# Nanobody variants against a Halobacteriales long-chain fatty acid–CoA ligase

Target, long-chain fatty acid–CoA ligase (possibly a single domain): MMNVGGENVYPAEVESLLSAHPSVRDVCVISLPHSIKGAAPVALVIADETSEEEIKQFALNNGPAYAHPRRVLFVPTLPLSGTGKIDRLAAKDIALQHFPDPL

Starting nanobody, numbered sequentially along the chain: EVQLVESGGGLVQPGGSLRLSCAASGGTSSRNVMGWFRQAPGKEREFVAAIVMDNGFAAYADSVKGRFTISADNSKNTAYLQMNSLKPEDTAVYYCAKRDFGEPRDWGQGTLVTVSS

Here is the predicted structure of the unmutated complex.
Amino acid sequence: MMNVGGENVYPAEVESLLSAHPSVRDVCVISLPHSIKGAAPVALVIADETSEEEIKQFALNNGPAYAHPRRVLFVPTLPLSGTGKIDRLAAKDIALQHFPDPL
Amino acid sequence: EVQLVESGGGLVQPGGSLRLSCAASGGTSSRNVMGWFRQAPGKEREFVAAIVMDNGFAAYADSVKGRFTISADNSKNTAYLQMNSLKPEDTAVYYCAKRDFGEPRDWGQGTLVTVSS
Repeated sequence: MMNVGGENVYPAEVESLLSAHPSVRDVCVISLPHSIKGAAPVALVIADETSEEEIKQFALNNGPAYAHPRRVLFVPTLPLSGTGKIDRLAAKDIALQHFPDPL
Repeated sequence: EVQLVESGGGLVQPGGSLRLSCAASGGTSSRNVMGWFRQAPGKEREFVAAIVMDNGFAAYADSVKGRFTISADNSKNTAYLQMNSLKPEDTAVYYCAKRDFGEPRDWGQGTLVTVSS
């Protein structure tokens, strides 16, 4: 759960929304710092040919605007824990390396 | 191997309704997305609707929002597409699709829907 400009956003709900996108094979949503909103959703996505703008627009068309991912990072794989589940801490670290400054 | 059994296509007048169904078997993941794509002659296959089977989240192409409703019966591994207010532009072969998360999409054989007066 993250708070985006006063709205509660649940990563799992954003992941469900993005999983419905025809080009998305898998997704992990984490929060990154945002200079105005406090936090914002960022998506790491395994996808067929598509763009960040298409994924953001899909989210805007199919869900609330405050919950749409502000950035989308395309990855060949998602980091997994020792149990084989997606490692959200590792995913956040990958995203911070790519987006080191507040959004 | 995933197998998809489709039904519900046919001929209908403009303004009419049809309901498609798609029953899946053989998948190994509890997390999956089912949906429909359609292909009119001479056009590329296009997204219509999808539903995340374990929680019921649904998404639609803009061209069908408000007219089509996708739903799921997860206990039967079955998705349904209720198509209302059909227009001639909806004429296409409708393909059921299923994707286990992280995997390529599996396809049904397709069902023809014709909307004509």

All structures and changes in binding were computed, not measured.

## E103D

Binder E103, in CDR3, only grazed target R25. When E103D was introduced into the starting design, predicted binding was essentially unchanged. The shorter acid also just brushed R25, so the length of this peripheral side chain seemed to matter little. The starting design remained the incumbent.

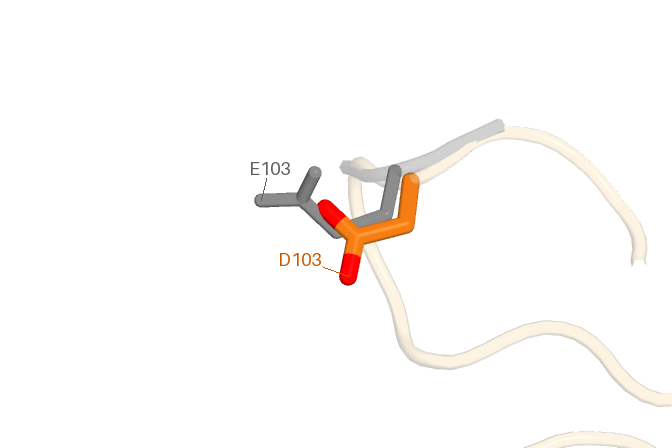
E103D, with the old side chain in gray and the new in orange; target residues, blue in these close-ups, are too distant to appear here. Only one of the repeated predictions is pictured each time, with dashes for its possible hydrogen bonds; the text goes by what most predictions agree on, which may be fewer bonds.

## R105F

Binder R105, in CDR3, hydrogen-bonded to the backbone of target loop residue P22. Judged against the incumbent, R105F conferred improved predicted binding. F105 gave up the hydrogen bond and packed on P22. Aromatic faces sit well against proline rings, which probably outweighed the lost bond. This variant became the incumbent.

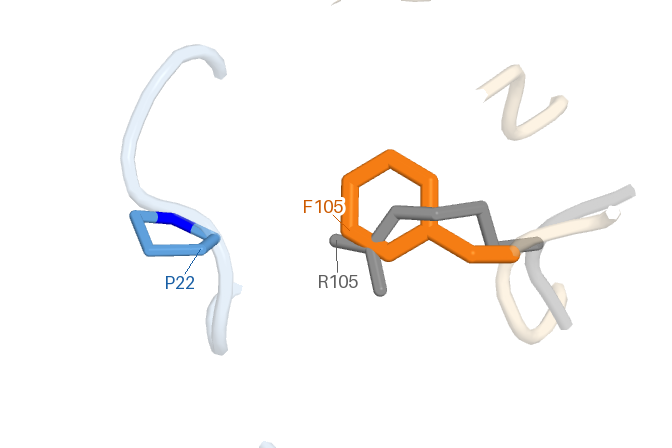
R105F beside target P22.

## R99N

In CDR3, binder R99 hydrogen-bonded to the backbone of target S19 and V24 and lay against R25. The modelled interaction of the R99N variant lost much strength against the incumbent. No reliable binding arrangement emerged, and the swap was dropped. Asparagine probably lacked the reach to supply those backbone carbonyls with hydrogen bonds.

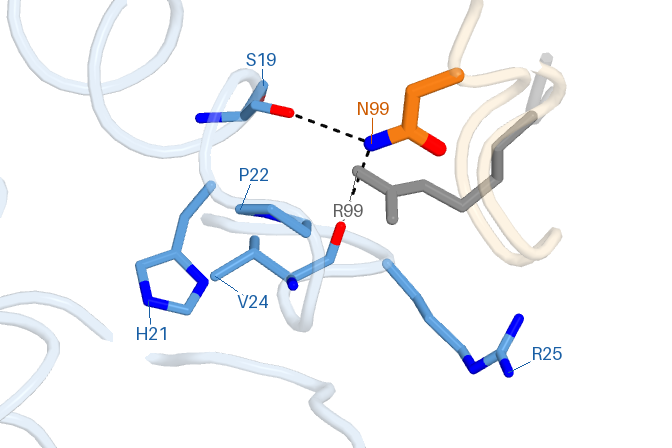
R99N with target S19, H21, P22, V24 and R25.

## F57W

Binder F57, in CDR2, rested on S16 and L17 of a target helix. Our model estimated that F57W diminished binding. W57 kept both partners and also reached target E13, so the contacts alone did not explain the decline. The indole may have fitted the helix surface less well than a phenyl ring. F57 stayed.

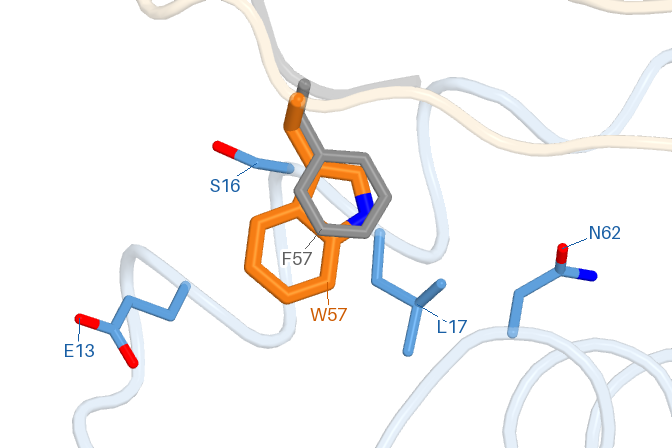
F57W with target E13, S16, L17 and N62.

## P104L

Binder P104, in CDR3, packed against target strand residue R25. With P104L, binding dropped sharply, per the model. The variant could not be placed on the target with confidence. Proline restricts the backbone and may have held CDR3 in a shape that leucine could not maintain. P104 was retained.

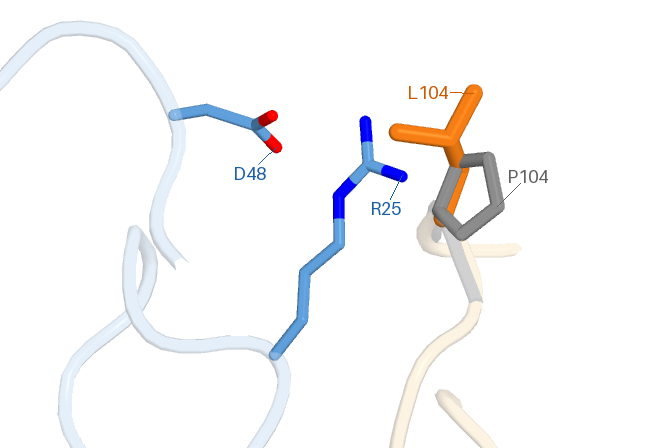
P104L near target R25 and D48.

## N55T

Binder N55, in CDR2, made a hydrogen bond to target S16. When N55T was introduced into the incumbent, predicted binding improved. T55 kept a hydrogen bond to S16 and packed against it too. Binder V52 gained contact with target S19 and A20, and binder F57 with target N62. The compact, branched threonine probably let CDR2 settle more closely on the helix. N55T was carried forward.

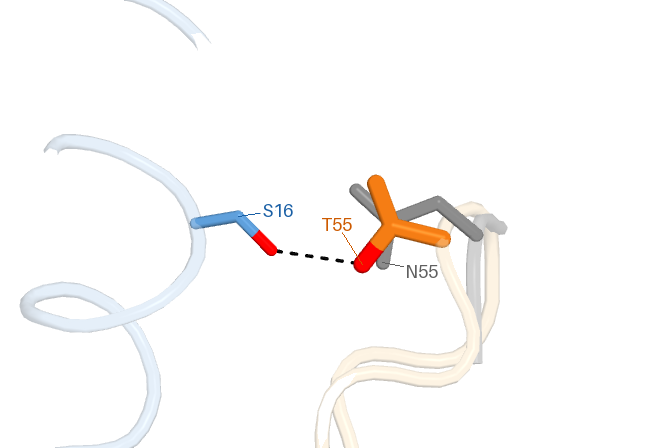
N55T beside target S16.

## A59F

Binder A59, in CDR2, sat against F58 and N62 of a second target helix. Judged against the incumbent, A59F conferred greatly diminished predicted binding. The model found no convincing complex. A space that suited a methyl group likely had no room for a phenyl ring, and A59 was kept.

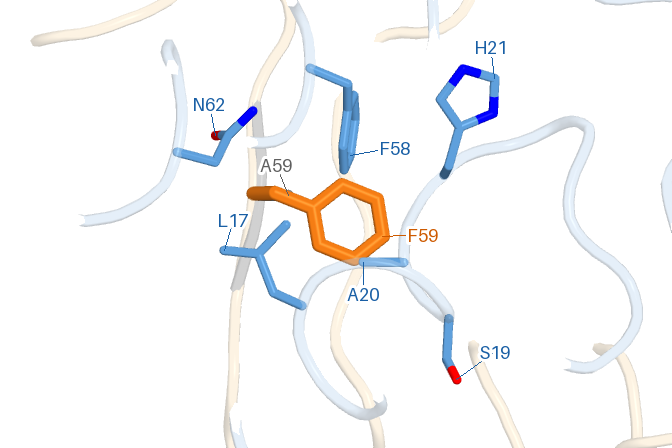
A59F laid onto the earlier design's pose, with target L17, S19, A20, H21, F58 and N62.

## V52L

Binder V52, in CDR2, packed on target S19 and A20. The computed interaction of the V52L variant was far weaker than the incumbent's. L52 held those contacts and added target S16, while the backbone of binder Y60 gained a hydrogen bond to target N61. However, binder T55 lost both its bond and its packing with S16, and binder F57 left target N62. The extra bulk seemed to displace its CDR2 neighbours. The swap was rejected.

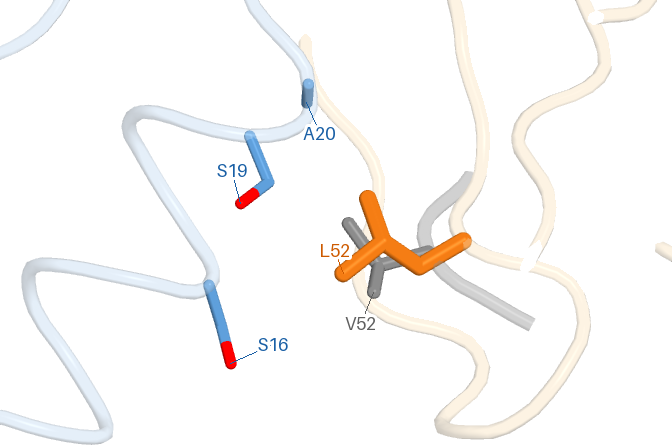
V52L with target S16, S19 and A20.

## F57L

In the incumbent, binder F57 touched target S16, L17 and N62. Our model estimated that F57L weakened binding. L57 stayed on S16 and L17 but no longer reached N62. Packing was also lost between binder V52 and target S19, and between binder T55 and target S16. With tryptophan also unfavorable, phenylalanine appeared to have the best size and shape for spanning the two helices, and it remained.

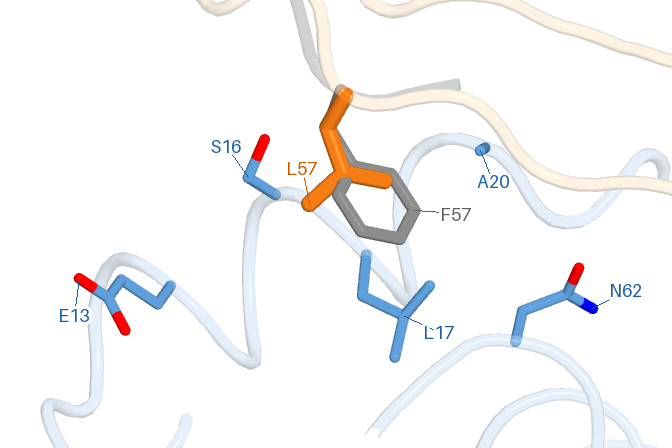
F57L with target E13, S16, L17, A20 and N62.

## R99I

Binder R99 now hydrogen-bonded to the backbone of target S19, P22 and V24, while still lying along R25. Tried R99I; binding fell steeply, per the model. No dependable pose was found. Isoleucine has no side-chain donors, and since polar asparagine had fared similarly, the site probably needed both the length and the guanidinium group of arginine. R99 stayed.

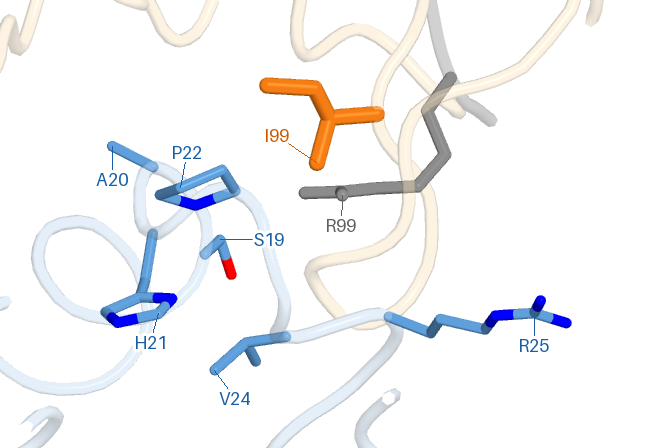
R99I laid onto the earlier design's pose, with target S19, A20, H21, P22, V24 and R25.

## F105W

Binder F105 packed on target P22. When F105W was introduced into the incumbent, modelled binding improved. W105 kept the packing and restored a hydrogen bond to the P22 backbone, presumably through its indole NH. Tryptophan thus seemed to combine what arginine and phenylalanine had each offered separately. This variant became the incumbent.

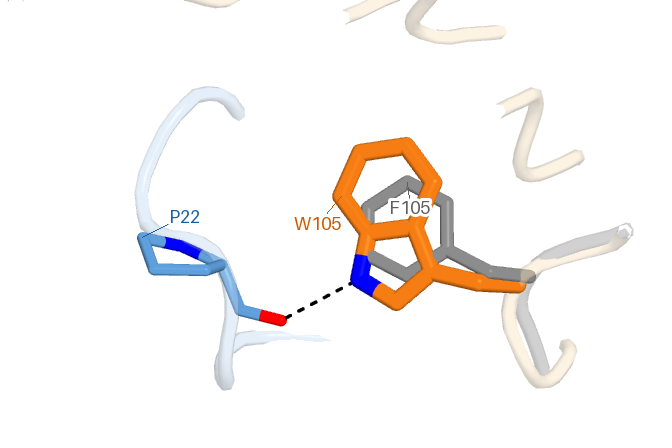
F105W beside target P22.

## V52I

Binder V52 still lay against target S19 and A20. Judged against the incumbent, V52I conferred much poorer predicted binding. I52 kept the same partners, and binder R99 gained a hydrogen bond to the backbone of target R25. But binder T55 again lost its bond and packing with target S16, and binder V33 in CDR1 came away from target S19. Even with valine's branching preserved, an added carbon was apparently too much. V52 was retained.

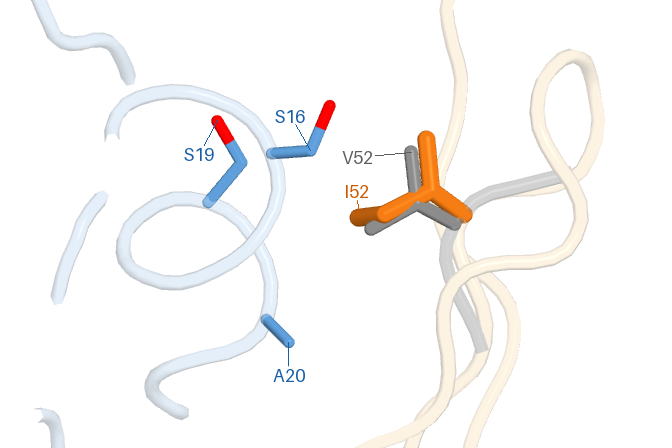
V52I with target S16, S19 and A20.

## A50D

Binder A50, in CDR2, faced target A20 in a small nonpolar contact. The predicted interaction of the A50D variant lost a great deal of strength against the incumbent. Its placement on the target was uncertain. Aspartate would bring both bulk and a poorly solvated charge to this spot, and either could have been responsible. The swap was discarded.

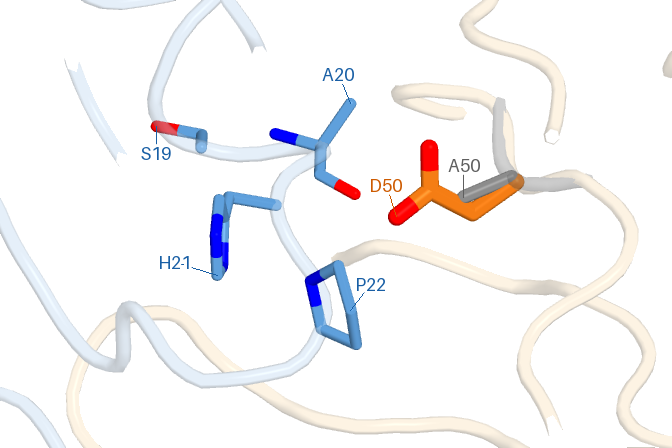
A50D laid onto the earlier design's pose, with target S19, A20, H21 and P22.

## F101Y

Binder F101, in CDR3, packed on target S19 and D26. Our model estimated that F101Y did not appreciably change binding. Y101 stayed on S19, lost the D26 contact and made no new hydrogen bond. The added hydroxyl seemed to be tolerated without bringing any benefit, so the incumbent kept F101.

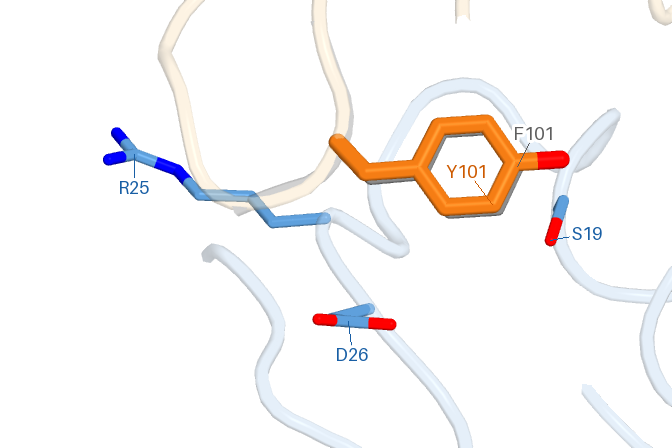
F101Y with target S19, R25 and D26.

## T55K

Binder T55 both hydrogen-bonded to and packed on target S16. With T55K, binding dropped, per the model. K55 made only glancing contact with S16. Binder V33 also left target S19, and binder R99 lost its bond to the backbone of target P22. Lysine was probably too long and flexible for a partner that asparagine and threonine had engaged at short range. T55 stayed.

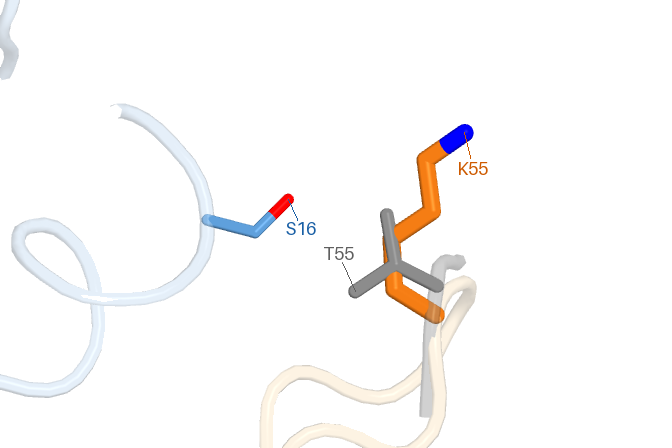
T55K beside target S16.

## V52F

The side chain of binder V52 sat on the target helix at S19 and A20. When V52F was introduced into the incumbent, predicted binding was severely weakened. The model could not settle on a trustworthy complex. Together with leucine and isoleucine, this suggested a tight space that valine already filled. The incumbent was unchanged.

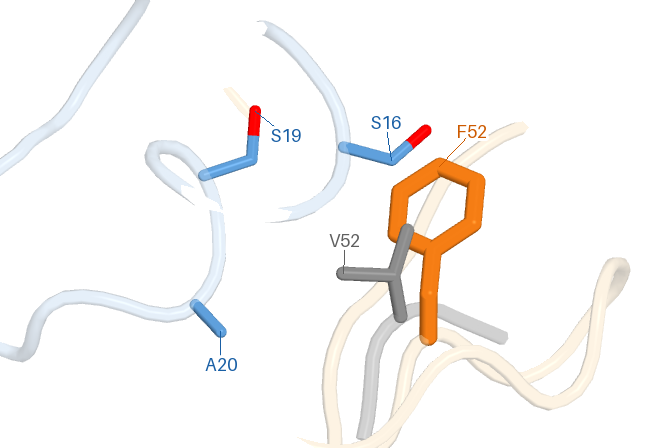
V52F with target S16, S19 and A20.

## F101W

Binder F101 bridged target S19 and D26. Judged against the incumbent, F101W conferred diminished predicted binding. W101 touched S19 but not D26. Tyrosine had shed D26 at no evident cost, so the likelier cause lay elsewhere: binder V33 and V52 both lost target S19, and binder T55 stopped packing on target S16. The larger ring may have lifted these loops off the helix. F101 was kept.

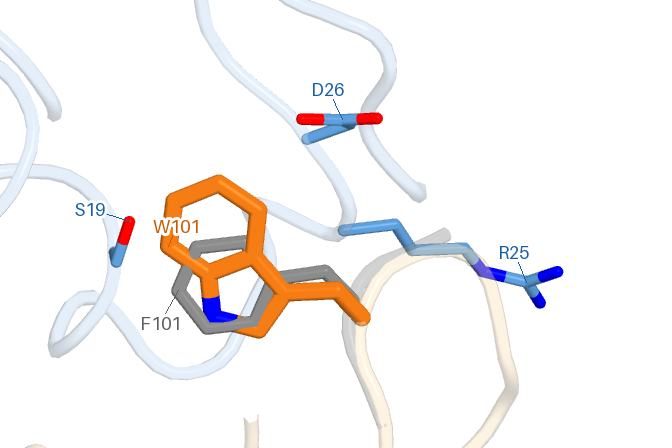
F101W with target S19, R25 and D26.

## Final design

The best design was N55T+R105W, with position 105 reached by way of phenylalanine. It was predicted to bind far better than the starting nanobody, and its interface was modelled with confidence.

Final sequence: EVQLVESGGGLVQPGGSLRLSCAASGGTSSRNVMGWFRQAPGKEREFVAAIVMDTGFAAYADSVKGRFTISADNSKNTAYLQMNSLKPEDTAVYYCAKRDFGEPWDWGQGTLVTVSS

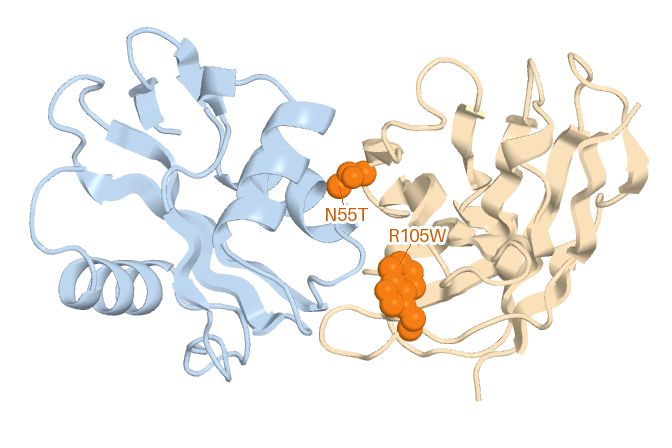
The final complex, with the target in pale blue, the binder in pale orange and the side chains changed from the start as orange spheres.

## What the predictions favor for this target

Along the target loop and strand from H21 to D26, the predictions favor hydrogen bonds to the backbone together with ring packing on P22. Binder position 99 called for arginine, which in the final design bonded to the backbone of target S19, H21, P22 and V24. Position 105 did best with tryptophan, which supplied both a ring and a donor. Proline was preferred at binder 104, against target R25, while position 103 accepted either acid.

On the target helix from S16 to A20, the predictions favor a close fit of small side chains: alanine at binder 50, valine at 52 and a short hydrogen-bonding residue at 55, where threonine did best. Phenylalanine suited binder 57, and either phenylalanine or tyrosine suited 101. Alanine at binder 59 fitted against target F58 and N62.

The binder framework also contributed, though it was never varied. Its F37 and F47 packed on target P22, with F47 also touching target F58, while its Y60 and K65 hydrogen-bonded to target N62 and N61, respectively.

The predictions argue against replacing binder R99 or P104, adding bulk at 52 or 59, placing an acid at 50 or lysine at 55, shrinking 57 to leucine, and using tryptophan at 57 or 101. They favor swaps that preserve the contacts of neighbouring residues over those that simply reach more of the target.